# Reading Mutations at a Helical Interface: A Minibinder Against Chorismate Mutase

The target is chorismate mutase from Burkholderiaceae, an enzyme that converts chorismate to prephenate; the chain used here may be a single domain of it.

Target sequence: MQDQAFTPLFDATAGRLQIARLVVLAKWDSHQAIEDPTREEVVISTAANQAAAQGLSRAFAVRFFSDQIEANKVVQYGLLSNWRRAGKAPDEPRPNLVEDIRPRLDRLQVDFIQQLVATQDLRKEKDCPTRIAKASSLYAVEHHLDALYVVAFDRALARVCQD

The binder is a 77-residue minibinder, and the first parent sequence was this one.

Starting binder sequence: MSEIDLEDLTFEELKAKFIKLLAGLKAESPKRTFKDYELIFKRRYNIYGGSEEAIEFFKEYVEVLMNILEEIKKERK

The two are predicted to dock like this:
């Protein structure tokens, strides 16, 4: 029987990684740096405050959303590496960071917090690291994640069991 | 500079290379932590064993990390 307790959290994680792809696609044209420590700190602090308002540990939320952001940068650096070797980014419409991407991140943030609350007991169990590893491995196969996205997925969930 | 000779590595050699890459990534960003990342990697490999398919996948995993480290270094210069 396939363990689906974490599937909504995995869906949110995969969704954020796809948004990261859109971000680097937009940044390719302007040659913007991937890292933005000031913006990253604001995002983490805002998310941690929202999570704390829902009863989650603020310290855990800082770790979790820090890991999500680092995972997003894994995707961005990996795609940047691929596109530089190819000499071009894909021929796709570029999204607007403020008008298109930020509202998606805001909505996804609500989903993340809901799923962190829903999985809190499971994430505190002794077998959480093994359970996450098994479930995420099956998720990656089922959703056809290539190696870049598997690396990013692992990075995103690195401390999910440390609540 | 993606000169990577992963073809003949044993599982233990791949693990050692992975650990060295994590140390390099940590050195480039001391605020980043990878300790649970190593745990997830170890548990994935233990679940699927040392099959040829699993070993080939982990070679791709290591190559991804190497490419990312290079990009981080470029951005910081």
């Amino acid at each position: 029987m396939q363990d689906q307790a974490f599937t909504p959290l995995f869906d949110a994680t995969a969704g954020r990684l796809q948004i990261a792809r859109l971000v680097v696609l937009a940044k390719w044209d302007s040659h913007q740096a991937i890292e933005d420590p000031t913006r990253e700190e604001v995002v983490i602090s805002t998310a941690a405050n929202q999570a704390a308002a829902q009863g989650l540990s603020r310290a855990f939320a800082v770790r979790f959303f820090s890991d999500q952001i680092e995972a997003n940068k894994v995707v961005q650096y990996g795609l940047l590496s691929n596109w530089r070797r190819a000499g071009k980014a894909p021929d796709e419409p570029r999204p607007n960071l403020v008008e298109d991407i930020r509202p998606r991140l805001d909505r996804l943030q609500v989903d993340f917090i809901q799923q962190l609350v829903a999985t809190q007991d499971l994430r505190k169990e002794k077998d959480c690291p093994t359970r996450i590893a098994k479930a995420s491995s099956l998720y990656a196969v089922e959703h056809h994640l290539d190696a870049l996205y598997v690396v990013a997925f692992d990075r995103a969930l690195a401390r999910v069991c440390q609540d | 500079m993606s000169e990577i000779d992963l073809e003949d590595l044993t599982f233990e050699e791949l693990k050692a290379k992975f650990i060295k890459l994590l140390a390099g990534l940590k050195a480039e960003s001391p605020k980043r932590t990878f300790k649970d990342y190593e745990l997830i990697f170890k548990r994935r490999y233990n679940i699927y064993g040392g099959s040829e398919e699993a070993i080939e996948f982990f070679k791709e995993y290591v190559e991804v990390l190497m490419n990312i480290l290079e990009e981080i270094k470029k951005e910081r210069k």

Every structure and every binding effect described here was computed; nothing was measured in a laboratory.

The site on the target is mostly helical. One part offers small and greasy residues, among them Ala133, Ala147, Leu148, Val150 and Val151. Around them lie polar and charged groups: Ser137, Asp154, Arg155 and Arg84. A nearby loop adds Ala33, Ile34 and Glu35. The binder met this surface chiefly with its second and third helices. On helix 2, binder Arg44 paired with target Asp154, and Ile47 lay against Ala133 and Lys134. On helix 3, Tyr61, Val64 and Ile68 covered greasy target residues, while Glu71 paired with Arg84 and Glu75 reached the loop.

Each mutant below was built on the parent sequence, meaning the best design up to that point.

## Thr33Gly

Introducing Thr33Gly, near the start of helix 2, was predicted to leave binding to the target about intact. In the parent sequence, Thr33 only grazed target Arg155 and Arg159; Gly33 still brushed Arg155. So little contact was at stake that removing the side chain probably cost little. The parent sequence stayed as it was.

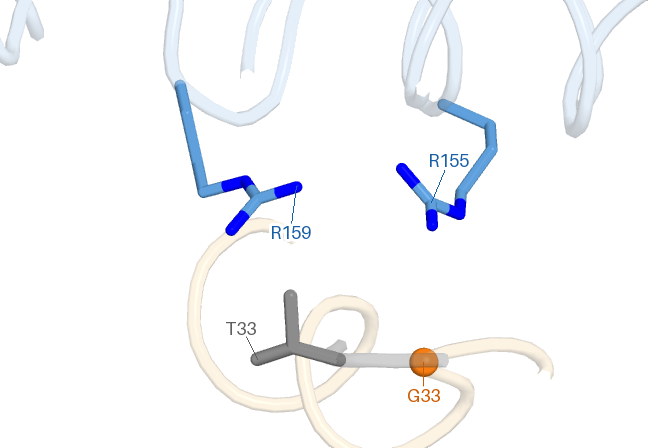
Close-up of Thr33Gly near target Arg155 and Arg159, with the old side chain in gray, the new one in orange and target residues in blue. Here and below, any dashes link polar atoms that lie close in one sampled model; the text goes by what most predictions agree on, which may be fewer bonds.

## Phe57Val

Phe57Val, on helix 3, left the binder's predicted hold on the target about as it was. Phe57 had lain against target Ala147 and Val150, and Val57 made no lasting contact with either. Binder Glu60 now rested on Ala147, which may have made up for part of the loss. The mutation was not carried forward.

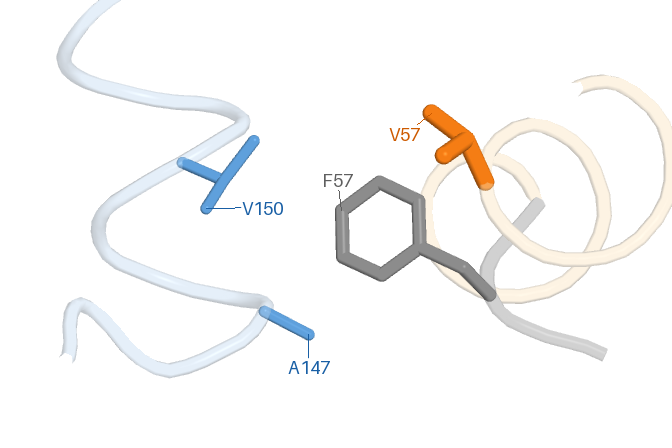
Close-up of Phe57Val beside target Ala147 and Val150.

## Tyr37Val and Tyr61Pro

Predicted binding was examined for the double mutant Tyr37Val and Tyr61Pro, and the result was a loss relative to the parent sequence. On helix 2, Tyr37 had lain against target Arg155, which Val37 scarcely reached. On helix 3, Tyr61 had touched Val151 and Asp154 and hydrogen-bonded to Asp154; Pro61 kept only Val151. Proline has no side-chain polar group to replace that bond, and it fits poorly inside a helix, so either effect may have contributed. The pair was tested together, so the blame cannot be divided. The parent sequence was retained.

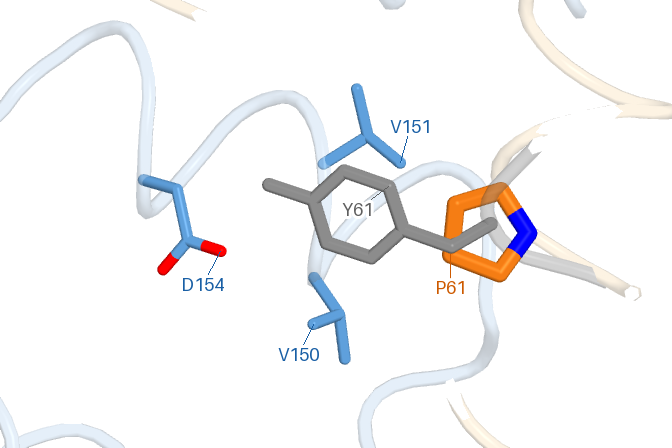
Close-up of Tyr61Pro, from the double mutant, with target Val150, Val151 and Asp154.

## Glu60Leu

Under the Glu60Leu mutation, on helix 3, interaction with the target was predicted to be strongly disfavoured. Glu60 had merely skimmed target Ala147, and the model of the mutant gave no reliable placement of the binder. A greasy leucine near an alanine might look harmless, and the contacts do not explain so large a loss. The parent sequence kept its glutamate.

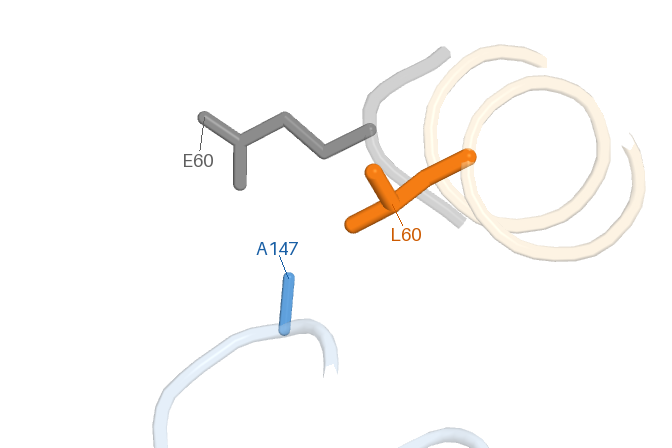
Close-up of Glu60Leu near target Ala147.

## Arg44Tyr, Ile47Phe and Asn67Leu

Arg44Tyr, Ile47Phe and Asn67Leu together, versus the parent sequence: weaker, by prediction. Arg44, on helix 2, had formed a salt bridge with target Asp154 and a hydrogen bond to Ser137; Tyr44 held on to nothing steadily. Phe47 kept Lys134 but lost Ala133, and on helix 3 Leu67 settled against Ser81. The clearest loss was the positive charge facing Asp154, a likely contributor, although the three mutations were never separated. None was kept.

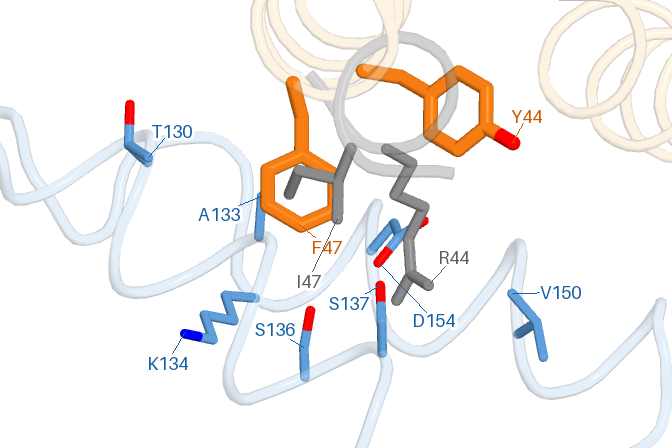
Close-up of Arg44Tyr and Ile47Phe, from the triple mutant, among target Ala133, Lys134, Ser137 and Asp154.

## Tyr37Lys and Glu71Lys

It seemed from the predictions that Tyr37Lys and Glu71Lys, placed together in the parent sequence, were highly unfavorable to binding. Glu71, on helix 3, had touched target Tyr77, Leu80 and Ser81 and formed a salt bridge with Arg84. The modelled mutant did not settle into a trustworthy position, so its new contacts cannot be read. A lysine at 71 would set positive charge near Arg84 where there had been attraction, a plausible reason for trouble. Lys37 may have added to it, close to Arg155. The parent sequence went on without either mutation.

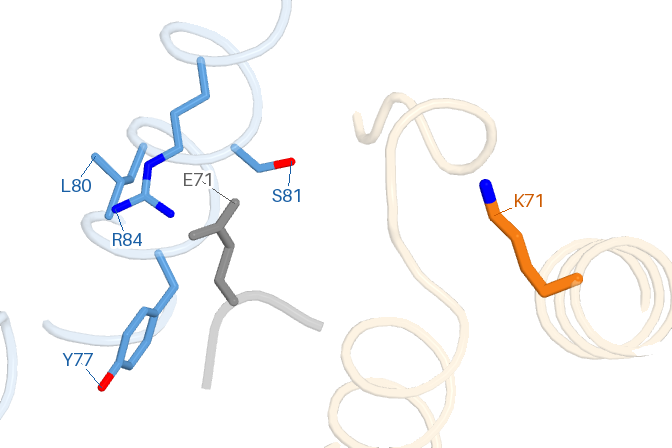
Close-up of Glu71Lys near target Tyr77, Leu80, Ser81 and Arg84, with the mutant laid onto the earlier design's pose.

## Tyr48Glu

Introducing Tyr48Glu, at the end of helix 2, was predicted to lower binding to the target. Tyr48 had lain against target Ser137, whereas Glu48 found no stable partner. Elsewhere, binder Tyr61 lost its packing against Asp154. Exchanging a broad aromatic ring for a charged side chain probably gave up contact area without gaining a partner. As a single mutation, this result belongs to position 48 alone. The tyrosine stayed.

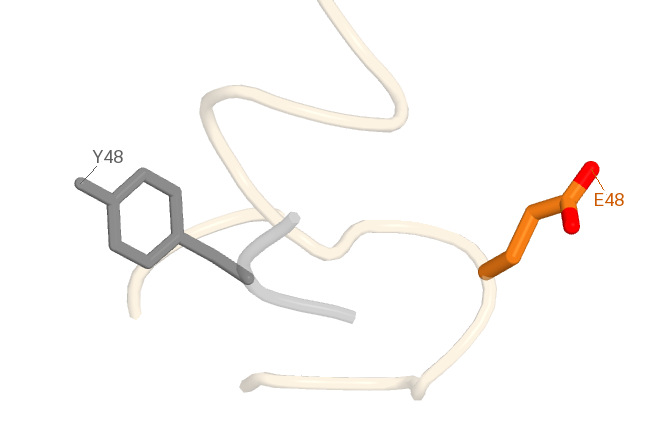
Close-up of Tyr48Glu, with the old binder laid onto the new pose and no target residue close enough to be drawn.

## Arg32Asp, Tyr37Thr and Tyr61Phe

Arg32Asp, Tyr37Thr and Tyr61Phe together left the binder's predicted hold on the target looser than in the parent sequence. Arg32, on helix 2, had formed salt bridges with target Glu35 and Glu70; Asp32 paired with Arg155 instead. Thr37 barely met Arg155. Phe61 still covered Val150 and Val151 but no longer touched Asp154, as might be expected of a ring without a hydroxyl. Any of these changes could have contributed, and all three were dropped.

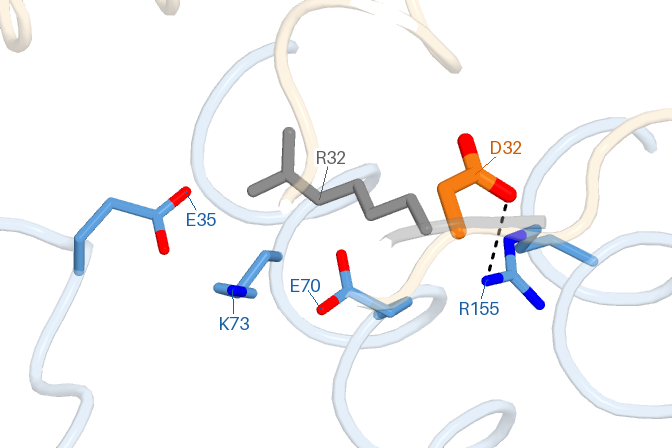
Close-up of Arg32Asp, from the triple mutant, with target Glu35, Glu70, Lys73 and Arg155.

## Lys77Gln

Predicted binding was examined for Lys77Gln, at the binder's last residue, and the result was near parity with the parent sequence. Neither side chain had a steady target contact. Binder Asn67 gained a hydrogen bond to target Arg85, with no visible benefit in the prediction. A residue standing clear of the target probably has little direct influence. The lysine remained.

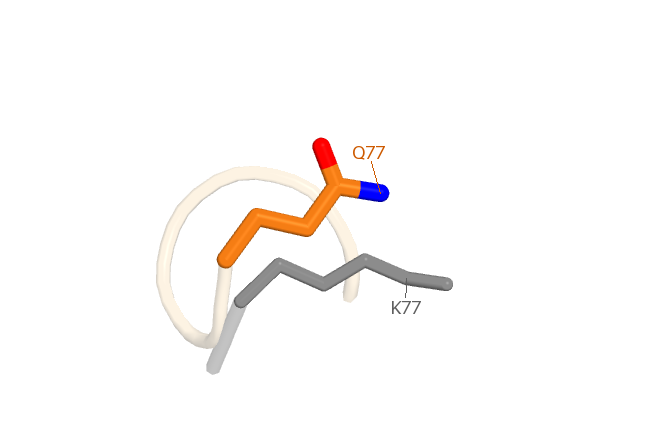
Close-up of Lys77Gln, where no target residue is close enough to be drawn.

## Asn67Val, Ile68Thr and Lys74Trp

Under the combined Asn67Val, Ile68Thr and Lys74Trp mutations, all on helix 3, interaction with the target was predicted to be heavily disfavoured. Ile68 had covered target Val74 and Tyr77, Asn67 had grazed Ser81 and Arg85, and Lys74 had sat near the like-charged Arg84. No dependable placement emerged for the mutant. Replacing greasy Ile68 with smaller, more polar threonine may have weakened the packing, but the trial cannot isolate it. The parent sequence was unchanged.

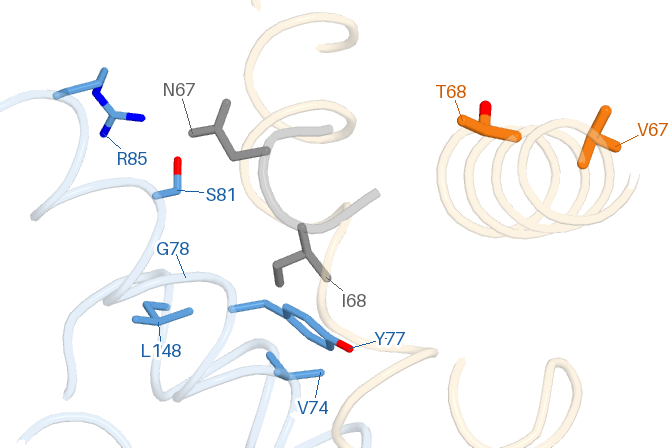
Close-up of Asn67Val and Ile68Thr near target Val74, Tyr77, Ser81 and Arg85, with the mutant laid onto the earlier design's pose.

## Phe34Gly

Phe34Gly, on helix 2, versus the parent sequence: about equivalent, by prediction. Phe34 had no steady contact with the target, and neither did Gly34. With no contact to lose, the ring was probably contributing little to the interface. The mutation was not adopted.

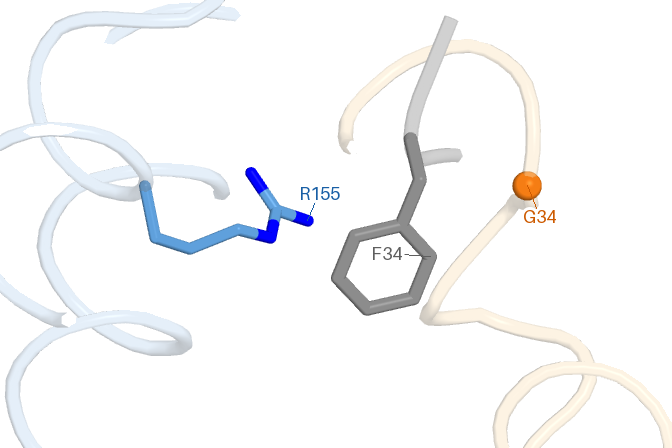
Close-up of Phe34Gly with target Arg155.

## Arg32His

It seemed that Arg32His, placed in the parent sequence, was largely inconsequential for predicted binding. The salt bridges from Arg32 to target Glu35 and Glu70 disappeared, while His32 kept a hydrogen bond to Glu70. That remaining polar link may have been enough, or the original salt bridges may have been worth little here. Arginine stayed in the parent sequence.

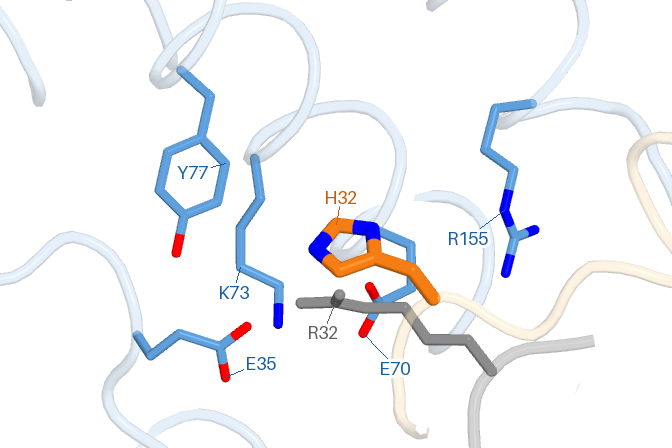
Close-up of Arg32His with target Glu35, Glu70 and Lys73.

## Phe34Tyr, Tyr37Thr and Arg43Leu

Introducing Phe34Tyr, Tyr37Thr and Arg43Leu together, all on helix 2, was predicted to raise binding to the target. Tyr34 lay against target Val74 and Arg155, where Phe34 had touched nothing steadily. Thr37 met Asp154 as well as Arg155, and Leu43 reached Pro129 in addition to Ala133. A greasy leucine is a natural match for proline and alanine, which may have helped, but the gain belongs to the trio. All three mutations entered the new parent sequence.

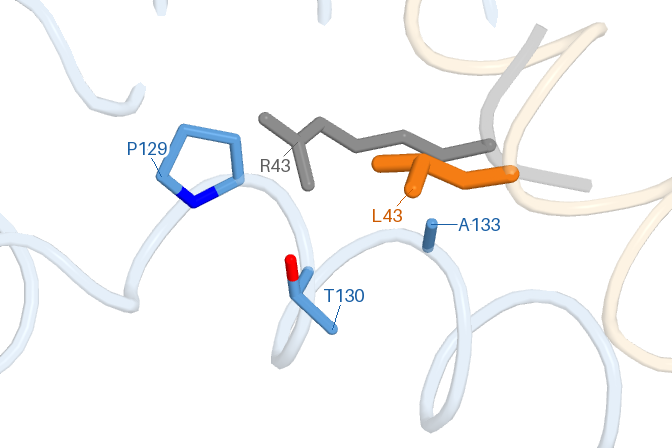
Close-up of Arg43Leu, from the triple mutant, with target Pro129, Thr130 and Ala133.

## Thr37Val, Tyr61Ala and Glu71Met

Thr37Val, Tyr61Ala and Glu71Met together left the binder's predicted hold on the target much looser than in the new parent sequence. Val37 kept Asp154 but lost Arg155. Ala61 only skimmed Ala147 and Val151, without the tyrosine's hydrogen bond to Asp154. Met71 still lay against Leu80, Ser81 and Arg84, but uncharged methionine cannot form a salt bridge with Arg84. Losing polar partners on helix 3 is a reasonable suspect, with the shares unknown. The parent sequence kept Thr37, Tyr61 and Glu71.

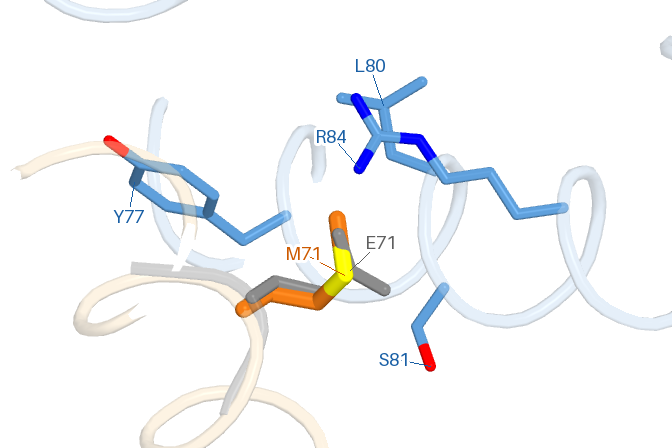
Close-up of Glu71Met, from the triple mutant, with target Tyr77, Leu80, Ser81 and Arg84.

## Arg44Lys

Predicted binding was examined for Arg44Lys, and the result was a gain over the parent sequence. Lys44 kept the salt bridge with target Asp154 and packed against Ala133, though the hydrogen bond to Ser137 was absent from this model. Retaining the positive charge probably mattered; why lysine should surpass arginine is less clear from the contacts. The mutation joined the parent sequence.

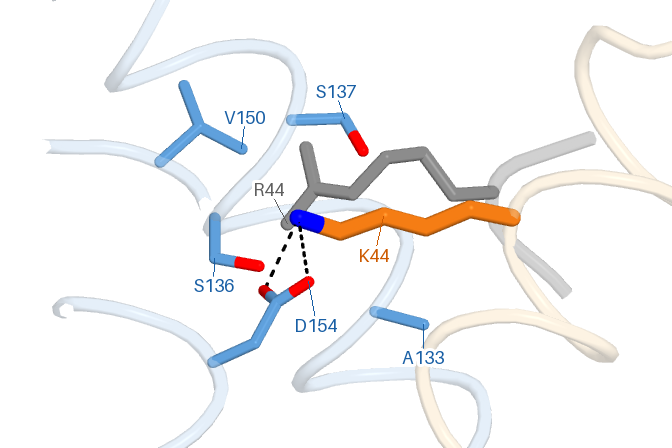
Close-up of Arg44Lys with target Ala133, Ser137 and Asp154.

## Ile47Val and Ile72Lys

Under the paired Ile47Val and Ile72Lys mutations, interaction with the target was predicted to be favoured over the parent sequence. On helix 2, Val47 lay against target Ser137 and Leu138, where Ile47 had met Ala133 and Lys134. On helix 3, Lys72 still rested on Tyr77. The binder also shifted: Leu25 on helix 1 now packed against Val74 and Arg155, and its backbone hydrogen-bonded to Arg155. Arg32 lost its salt bridge with Glu35, and Tyr34 its contact with Arg155. The new helix 1 contacts may account for the gain, but the two mutations were not tested apart. Both were carried forward.

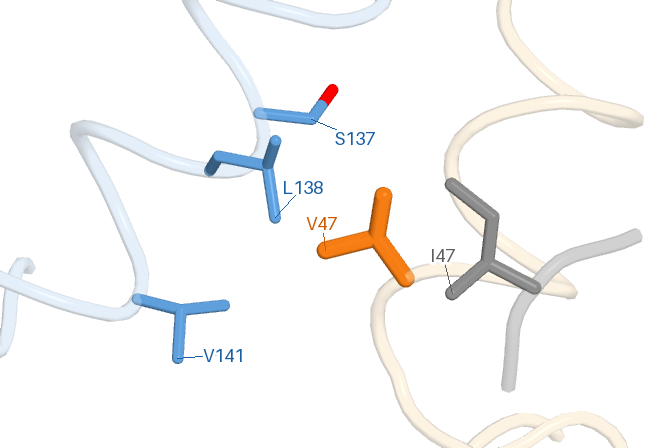
Close-up of Ile47Val with target Ser137, Leu138 and Val141, the old binder laid onto the new pose.

## The final design

This last mutant was the overall best, with predicted binding far better than that of the starting design. It carried Phe34Tyr, Tyr37Thr, Arg43Leu, Arg44Lys, Ile47Val and Ile72Lys.

Final binder sequence: MSEIDLEDLTFEELKAKFIKLLAGLKAESPKRTYKDTELIFKLKYNVYGGSEEAIEFFKEYVEVLMNILEEKKKERK

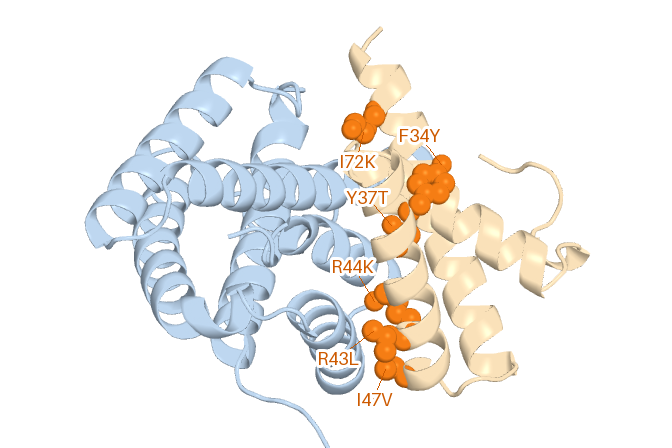
The whole final complex, with the target in pale blue, the binder in pale orange and the side chains that differ from the start as orange spheres.

## What this target wants from a binder

The predictions favored a greasy core framed by well-placed charges. On helix 2, position 43 suited leucine against target Pro129, Thr130, Ala133 and Lys134, and position 47 accepted a compact valine near Ser137 and Leu138, though both arrived alongside other mutations. Position 44 called for a positive charge facing Asp154: lysine did better than arginine on its own, while tyrosine appeared in a losing trio. Position 48 favored tyrosine over glutamate.

On helix 3, the final model relied on Val64 and Ile68 for greasy contact. Tyr61 joined contact with Val150 and Val151 to a hydrogen bond with Asp154, and every mutant that replaced it was predicted to do worse, always in company with other changes. Glu71 paired with Arg84; lysine and methionine there both featured in large predicted losses, again in combination. Glu75 was never varied, but it held the loop at Ile34 and Glu35 and touched Tyr77, so it is a sensible residue to preserve.

The predictions advise against leucine at position 60, even though the contacts do not say why. Positions 33 and 77 tolerated the single changes tried, as did 57 with valine and 32 with histidine. For a new design, they favor keeping the charge pairs with Asp154 and Arg84, filling the greasy surface between them, and testing combined mutations one at a time before crediting any of them.